Designing an antibody Fv against a cyanobacterial DUF86 protein

The target is a DUF86 domain-containing protein from Cyanophyceae: MNRTKYQSIESKIQLILKCLTRLQQFSQISLENYLEDFDQQLIAERLLQVLVEAASDINSDLLVELYQDTPETYFDSFIKAGRRGVINLALAEQLAQAAGMRNRLVHQYDEIDHRIVFAAIPMAVNQFSQYVQAINLYLNRLDESREPGT

The starting Fv, numbered sequentially along each chain: VH: QVQLQESGPGLVKPSETLSVTCTVSGGSISDLKYSWGWIRQPPGKGLEWIGSIINPVVTDYNPSLKSRVTISVDTSKNQFSLKLSSVTAADTAVYYCARTGPFRFGGGSVLFGNYFAHWGQGTLVTVSS VL: DIQMTQSPSTLSASVGDSVTITCRASQSINSKLAWYQQKPGKAPKLLIYKASNLQSGVPSRFSGSGSGTEFTLTISSLQPDDFATYYCQQHLDYPLTFGQGTKLEIK

The predicted pose of the binder on its target:
């Protein structure tokens, strides 16, 4: 894997971590307050979109670089990452369903059920935290190179 | 240079919660290129990894302790803390906080490593009546 | 879980000797092994990561080798300051696990 591709993956992991940090703050907000706060709804929706997009981009970078396998959709990127062992299959299926949520937030924004989005926040924090762990371990296992002396 | 300093209660009664705090200086707990760990050592015995955290949401816990452990971050104080519930005499140990070394993939940019390059001096916590 | 087993438990040697400590993993950890030195009353100090990479500030008389399941730490030309307990740690996978330690006693 070349240095530019690796640097792109690292920067997307950092973006995911920033999004997770902000989403965790919603654990301090009641459903009633969330439903009354349009700004918080927009923040949550955008953060959830960015999570799926960044993770799908990582999947695509790894699949293309290592397997010459180009996913067709965000959903497909997670399914293929699971099949290639980048992440475990159960996690892959859960995250592929998160791509459906992202699609609704982008394309069907006028039909959003804000109760469903609010319930998705803790699930996304848990699932994408597992995703970061899985990618870090996968990259660690791929790294067979010795570093030069100091 | 990053420096880590543990502070803890010294003595905790059985069945209570053990709490230790690590204060970080010369670096930021919010630096996403590192993870931050807790390791303990019972007197005269070896080292046990308790868990690690990337600020403030990505945690990994030793399965042997997972039901009793919480690691948390206070970014305003540049600190991270360990809570271990329902302690017994077996939890008597020196508690160390530590920061990982950098991880390089193929000589490229770092994410975070799983080895510990910087350690605090440790704090003894005794569980006794 | 990946179990790490060190040998010997205790090692006695004289200043100027070369000594070797071994660490065995219960399954392959590629080259993801670290070595630590710990002196009485002090925190562990990282010596080596990724089996053979010397941490900054560590004297070159320390060296590590191995891959897969078998690893060694070698200390050449033993100094009085090298009296300590040495631990290996696999850093491939969670949970992170340490060997039980090797106490190096200098005669």

All structures here are computed, and every verdict on binding is a prediction from the modelled interface, not a measurement.

The first step makes heavy-chain K33->Y, F103->L, F105->L and G108->V, and the modelled interface improves. In CDR-H1, the lysine only grazed target Q14, whereas the tyrosine hydrogen-bonds to and packs against target E10. In CDR-H3, L103 keeps the phenylalanine's contacts with target L139, N140 and D143, and L105 holds target Y6, L139 and D143 while releasing M1 and L142. V108 adds packing against target R3 and Q7. No swap can take the credit alone, and all four enter the parent sequence.

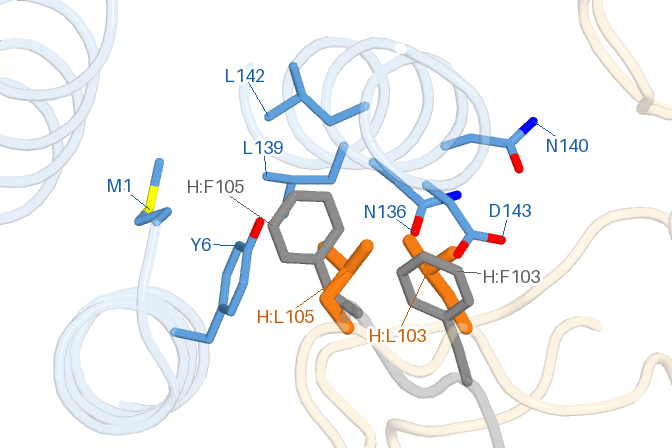
Heavy-chain F103->L and F105->L near target Y6, L139, N140 and D143, with old side chains gray, new ones orange and target residues blue. In every panel, a dashed line is a polar contact in that particular model; some don't hold up in repeat predictions, and the text doesn't count them.

Next come heavy-chain G107->T, L111->K and F112->L with light-chain L92->V, for a large predicted loss. The model finds no reliable placement for this variant. In the parent sequence, heavy-chain L111 lies against target I13 and N136, and F112 also grips N136. Putting a charge against I13 may be costly, but the swaps cannot be separated.

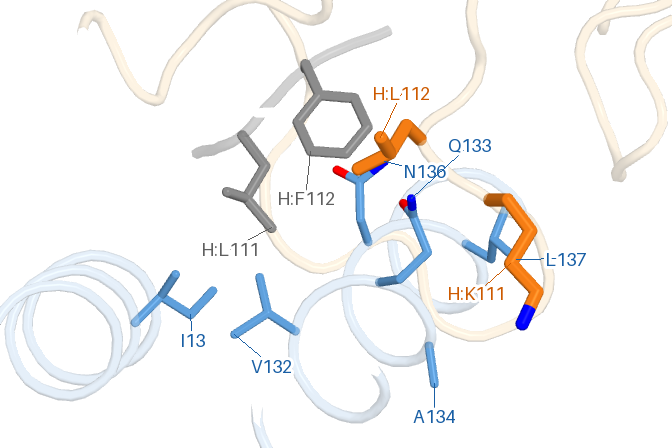
Heavy-chain L111->K and F112->L, overlaid on the earlier pose, near target I13, V132, N136 and L137.

Heavy-chain L111->E with light-chain D93->N is strongly disfavored by the calculation. Again the pose is uncertain. Glutamate replaces a hydrophobic contact with target I13, and asparagine cannot keep the aspartate's salt bridge to target R141. Either could matter.

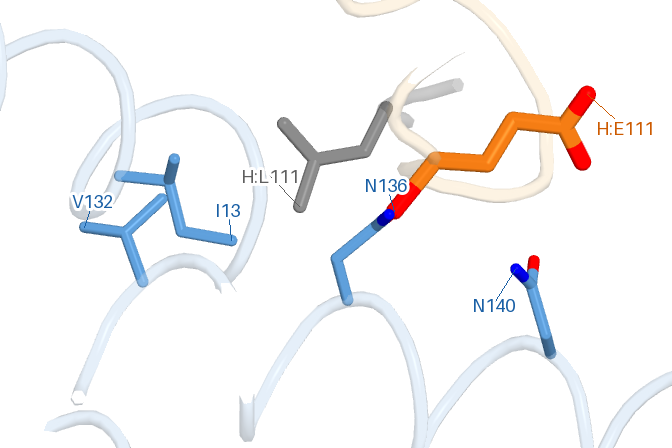
Heavy-chain L111->E near target I13, V132, N136 and N140.

With heavy-chain L103->P, L105->I and L111->P plus light-chain N30->L, the modelled interface deteriorates sharply. Heavy-chain 103 and 105 lose their hold on the target, and P111 keeps target I13 but not N136. Light-chain L30 picks up target R141 and E144, evidently too little in return. Prolines restrict the backbone and may reshape CDR-H3.

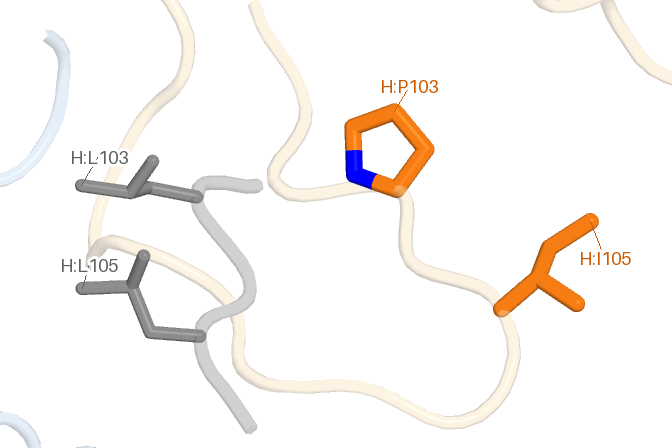
Heavy-chain L103->P and L105->I, with the old binder overlaid on the new pose.

Heavy-chain L103->K alone is predicted to be harmless, though no gain, and is not kept. The lysine still lies along target L139 and now hydrogen-bonds to target N136 and N140, while hydrogen bonds from heavy-chain Y33 and light-chain K32 drop out. This partly polar site seems to accept a charged tip on a long aliphatic stem.

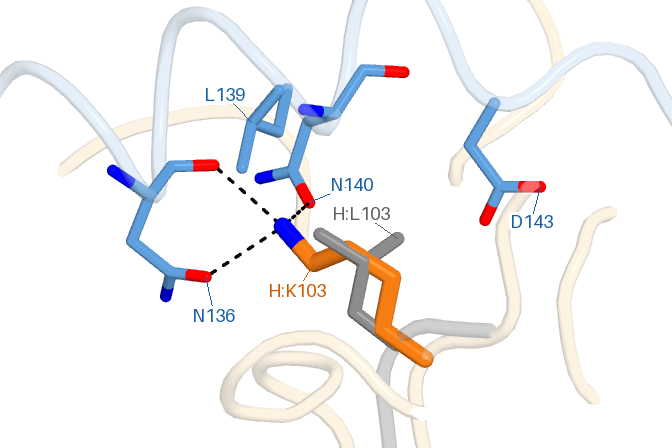
Heavy-chain L103->K near target N136, L139, N140 and D143.

Heavy-chain S109->T gives a predicted gain and joins the parent sequence. Both residues merely skim target E10, so direct contact does not explain it. Target N140 gains a hydrogen bond from the heavy-chain F112 backbone and loses bonds from light-chain K32, H91 and L92. The branched threonine may subtly reposition CDR-H3.

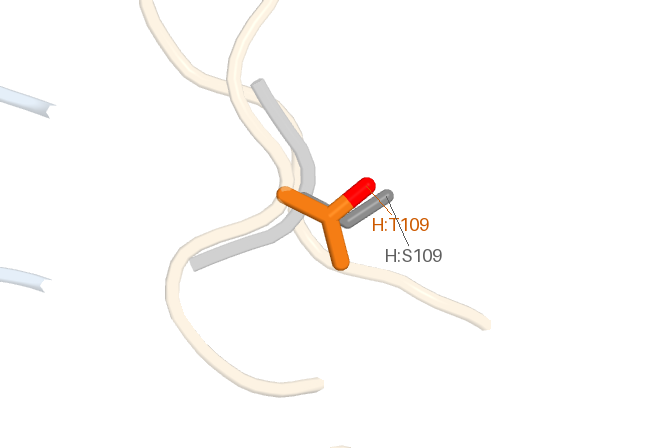
Heavy-chain S109->T, with no target residue near enough to draw.

The following step combines heavy-chain R104->A, V110->L and L111->F with light-chain Y94->E, and is far inferior by the score. Yet contacts spread: heavy-chain A104 reaches target G149, L110 adds target Y6 and L139, and F111 adds target L17 and V132. Light-chain E94 hydrogen-bonds to target Q133. The heavy-chain F112 bond to target N140 disappears, so the larger side chains may displace the loop, but the contacts give no clear cause.

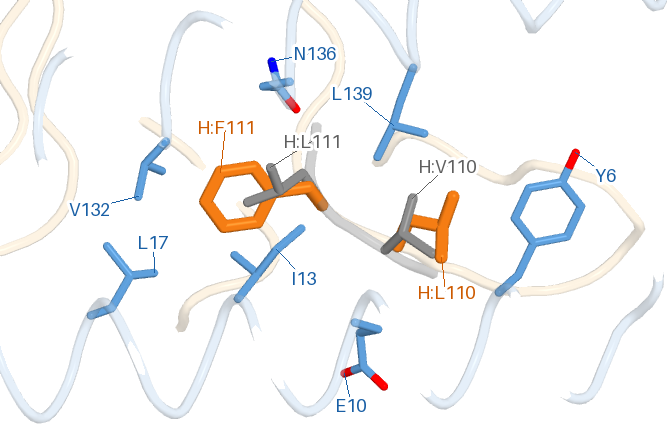
Heavy-chain V110->L and L111->F near target Y6, E10, I13, L17, V132, N136 and L139.

Heavy-chain L32->F with Y33->V is favored by the calculation, and both are carried forward. The tyrosine's hydrogen bond to target E10 goes, and V33 takes over the packing against target Q14 and L17 that L32 supplied. F32 has no consistent contact. A compact hydrophobic residue plausibly suits L17, though the pair is only tested together.

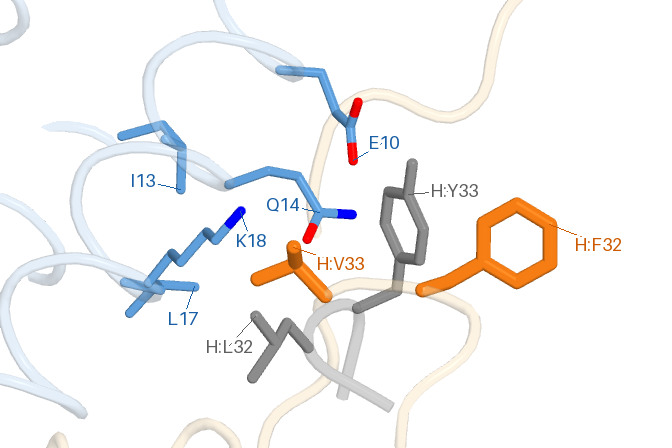
Heavy-chain L32->F and Y33->V near target E10, I13, Q14 and L17.

Heavy-chain R104->H and V110->N with light-chain S56->V and Y94->H produce a large predicted loss. Heavy-chain N110 trades packing on target Y6 for a hydrogen bond to E10, and light-chain H94 keeps target L137 but loses Q133. Heavy-chain 104 stays marginal and light-chain 56 stays out of contact. Heavy-chain V33 also lets go and F112 loses its bond to target N140, suggesting a broader shift.

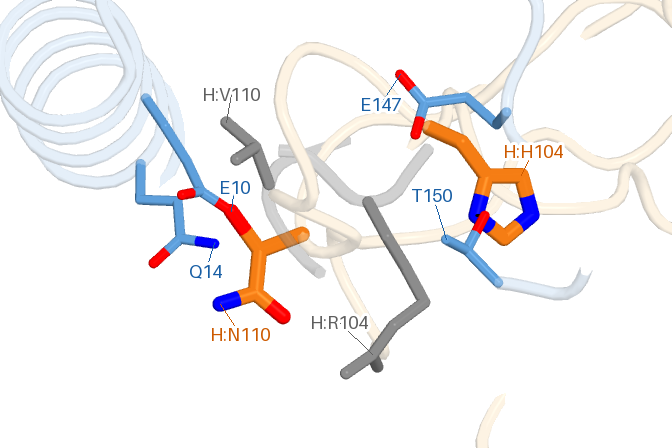
Heavy-chain V110->N and R104->H near target E10, Q14 and E147, with the old binder overlaid on the new pose.

Light-chain S56->Y leaves the prediction essentially unchanged, and the parent sequence stands. Neither residue at this CDR-L2 position engages the target consistently, which probably explains the indifference, although light-chain K32 and S52 each shed a hydrogen bond.

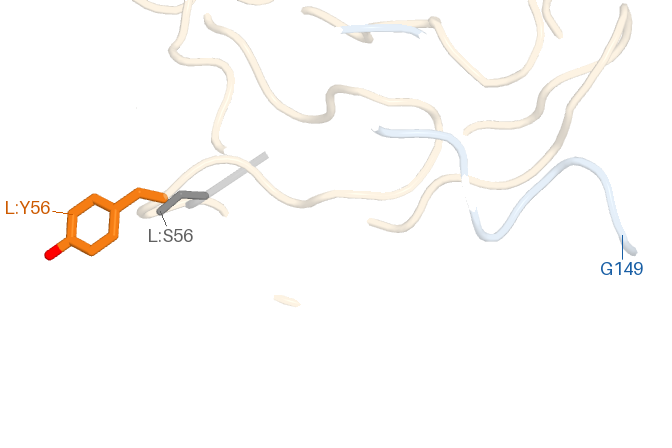
Light-chain S56->Y near target G149.

Heavy-chain G107->K is predicted to be harmful. Like the glycine, the lysine only brushes target R3, and heavy-chain V33 cedes its contacts as F32 moves in. The loop may need glycine's backbone freedom, which would also fit the earlier threonine variant, and a positive charge beside arginine is unlikely to help.

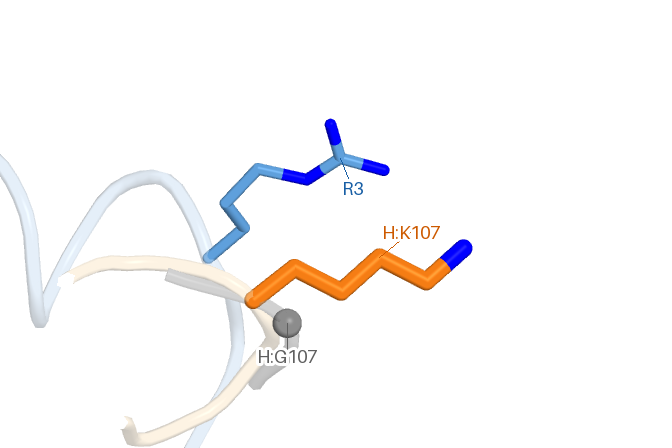
Heavy-chain G107->K near target R3.

On swapping heavy-chain L105->N, the modelled interface deteriorates. Asparagine keeps target Y6 and hydrogen-bonds to the backbone of target L139, but gives up the leucine's packing on L139 and D143. Heavy-chain V33 again disengages. Nonpolar packing seems worth more here than the new hydrogen bond.

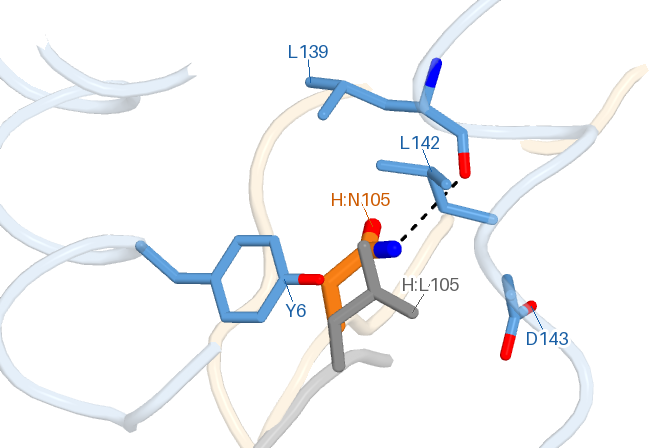
Heavy-chain L105->N near target Y6, L139, L142 and D143.

Heavy-chain P102->I with light-chain K32->D, L92->A and Y94->W is heavily disfavored by the calculation. Light-chain K32 had hydrogen-bonded to the backbone of target N140 and D143; aspartate cannot donate those bonds and brings negative charge toward an acidic stretch. Light-chain A92 loses target R141, and W94 keeps its packing but not the hydrogen bond to target Q133. Heavy-chain 102 stays clear of the target. The charge reversal is a likely contributor, though not isolated.

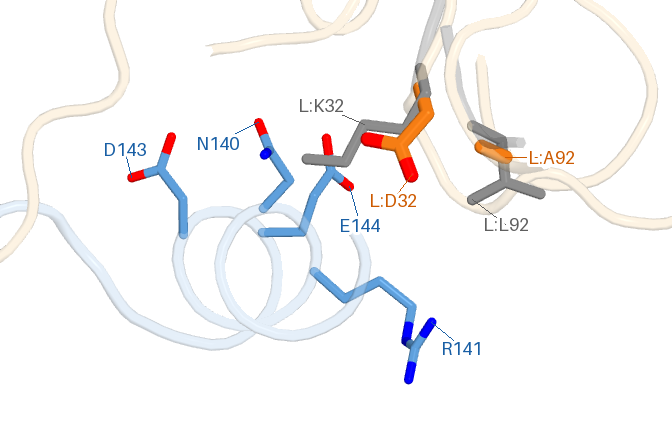
Light-chain K32->D and L92->A near target N140, R141, D143 and E144.

Heavy-chain R104->T with V110->Y is much inferior by the score. T104 remains peripheral, while Y110 spreads across target Y6, I9, E10 and L139 and hydrogen-bonds to the Y6 backbone. Meanwhile heavy-chain V33 loses its packing and F112 its bond to target N140, so the ring may gain contacts at its neighbors' expense. Heavy-chain 104 and 110 always change together in this run, so either could be responsible.

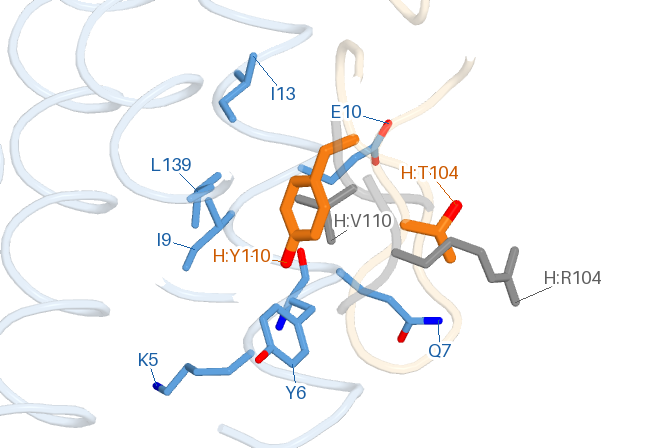
Heavy-chain V110->Y and R104->T near target Y6, I9, E10 and L139.

The best design is thus the standing parent sequence, with heavy-chain L32->F, K33->V, F103->L, F105->L, G108->V and S109->T and an unchanged light chain. Its interface is confidently modelled and predicted to be far superior to the start: VH: QVQLQESGPGLVKPSETLSVTCTVSGGSISDFVYSWGWIRQPPGKGLEWIGSIINPVVTDYNPSLKSRVTISVDTSKNQFSLKLSSVTAADTAVYYCARTGPLRLGGVTVLFGNYFAHWGQGTLVTVSS VL: DIQMTQSPSTLSASVGDSVTITCRASQSINSKLAWYQQKPGKAPKLLIYKASNLQSGVPSRFSGSGSGTEFTLTISSLQPDDFATYYCQQHLDYPLTFGQGTKLEIK

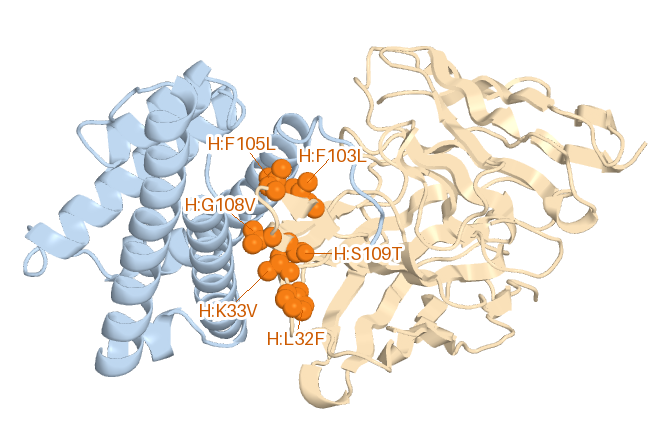
The final complex, with the target pale blue, the binder pale orange and the changed side chains as orange spheres.

Against this largely helical site, the predictions favor moderately sized hydrophobic side chains in CDR-H3: heavy-chain L105 on target Y6 and L139, L111 on I13 and N136, V108 on R3 and Q7, and V110 on Y6. Heavy-chain F112 packs on target N136 and bonds through its backbone to N136 and N140. Heavy-chain 103 accepts leucine or lysine, while glycine is preferred at 107 and threonine at 109. Heavy-chain V33, paired with F32, covers target Q14 and L17, beside the unvaried CDR-H2 contacts of I54, P56, V57 and V58.

In the light chain, the predictions favor keeping K32 and K50 around target D143, L92 against R141, and Y94 on Q133 and L137. They argue against heavy-chain asparagine at 105 and lysine at 107. On the weaker evidence of combined swaps, they also disfavor new prolines in CDR-H3, charge or extra bulk at heavy-chain 111, replacing heavy-chain R104 and V110 together, and an acid at light-chain 32. Extra contacts at one position do not ensure a predicted gain when others slip.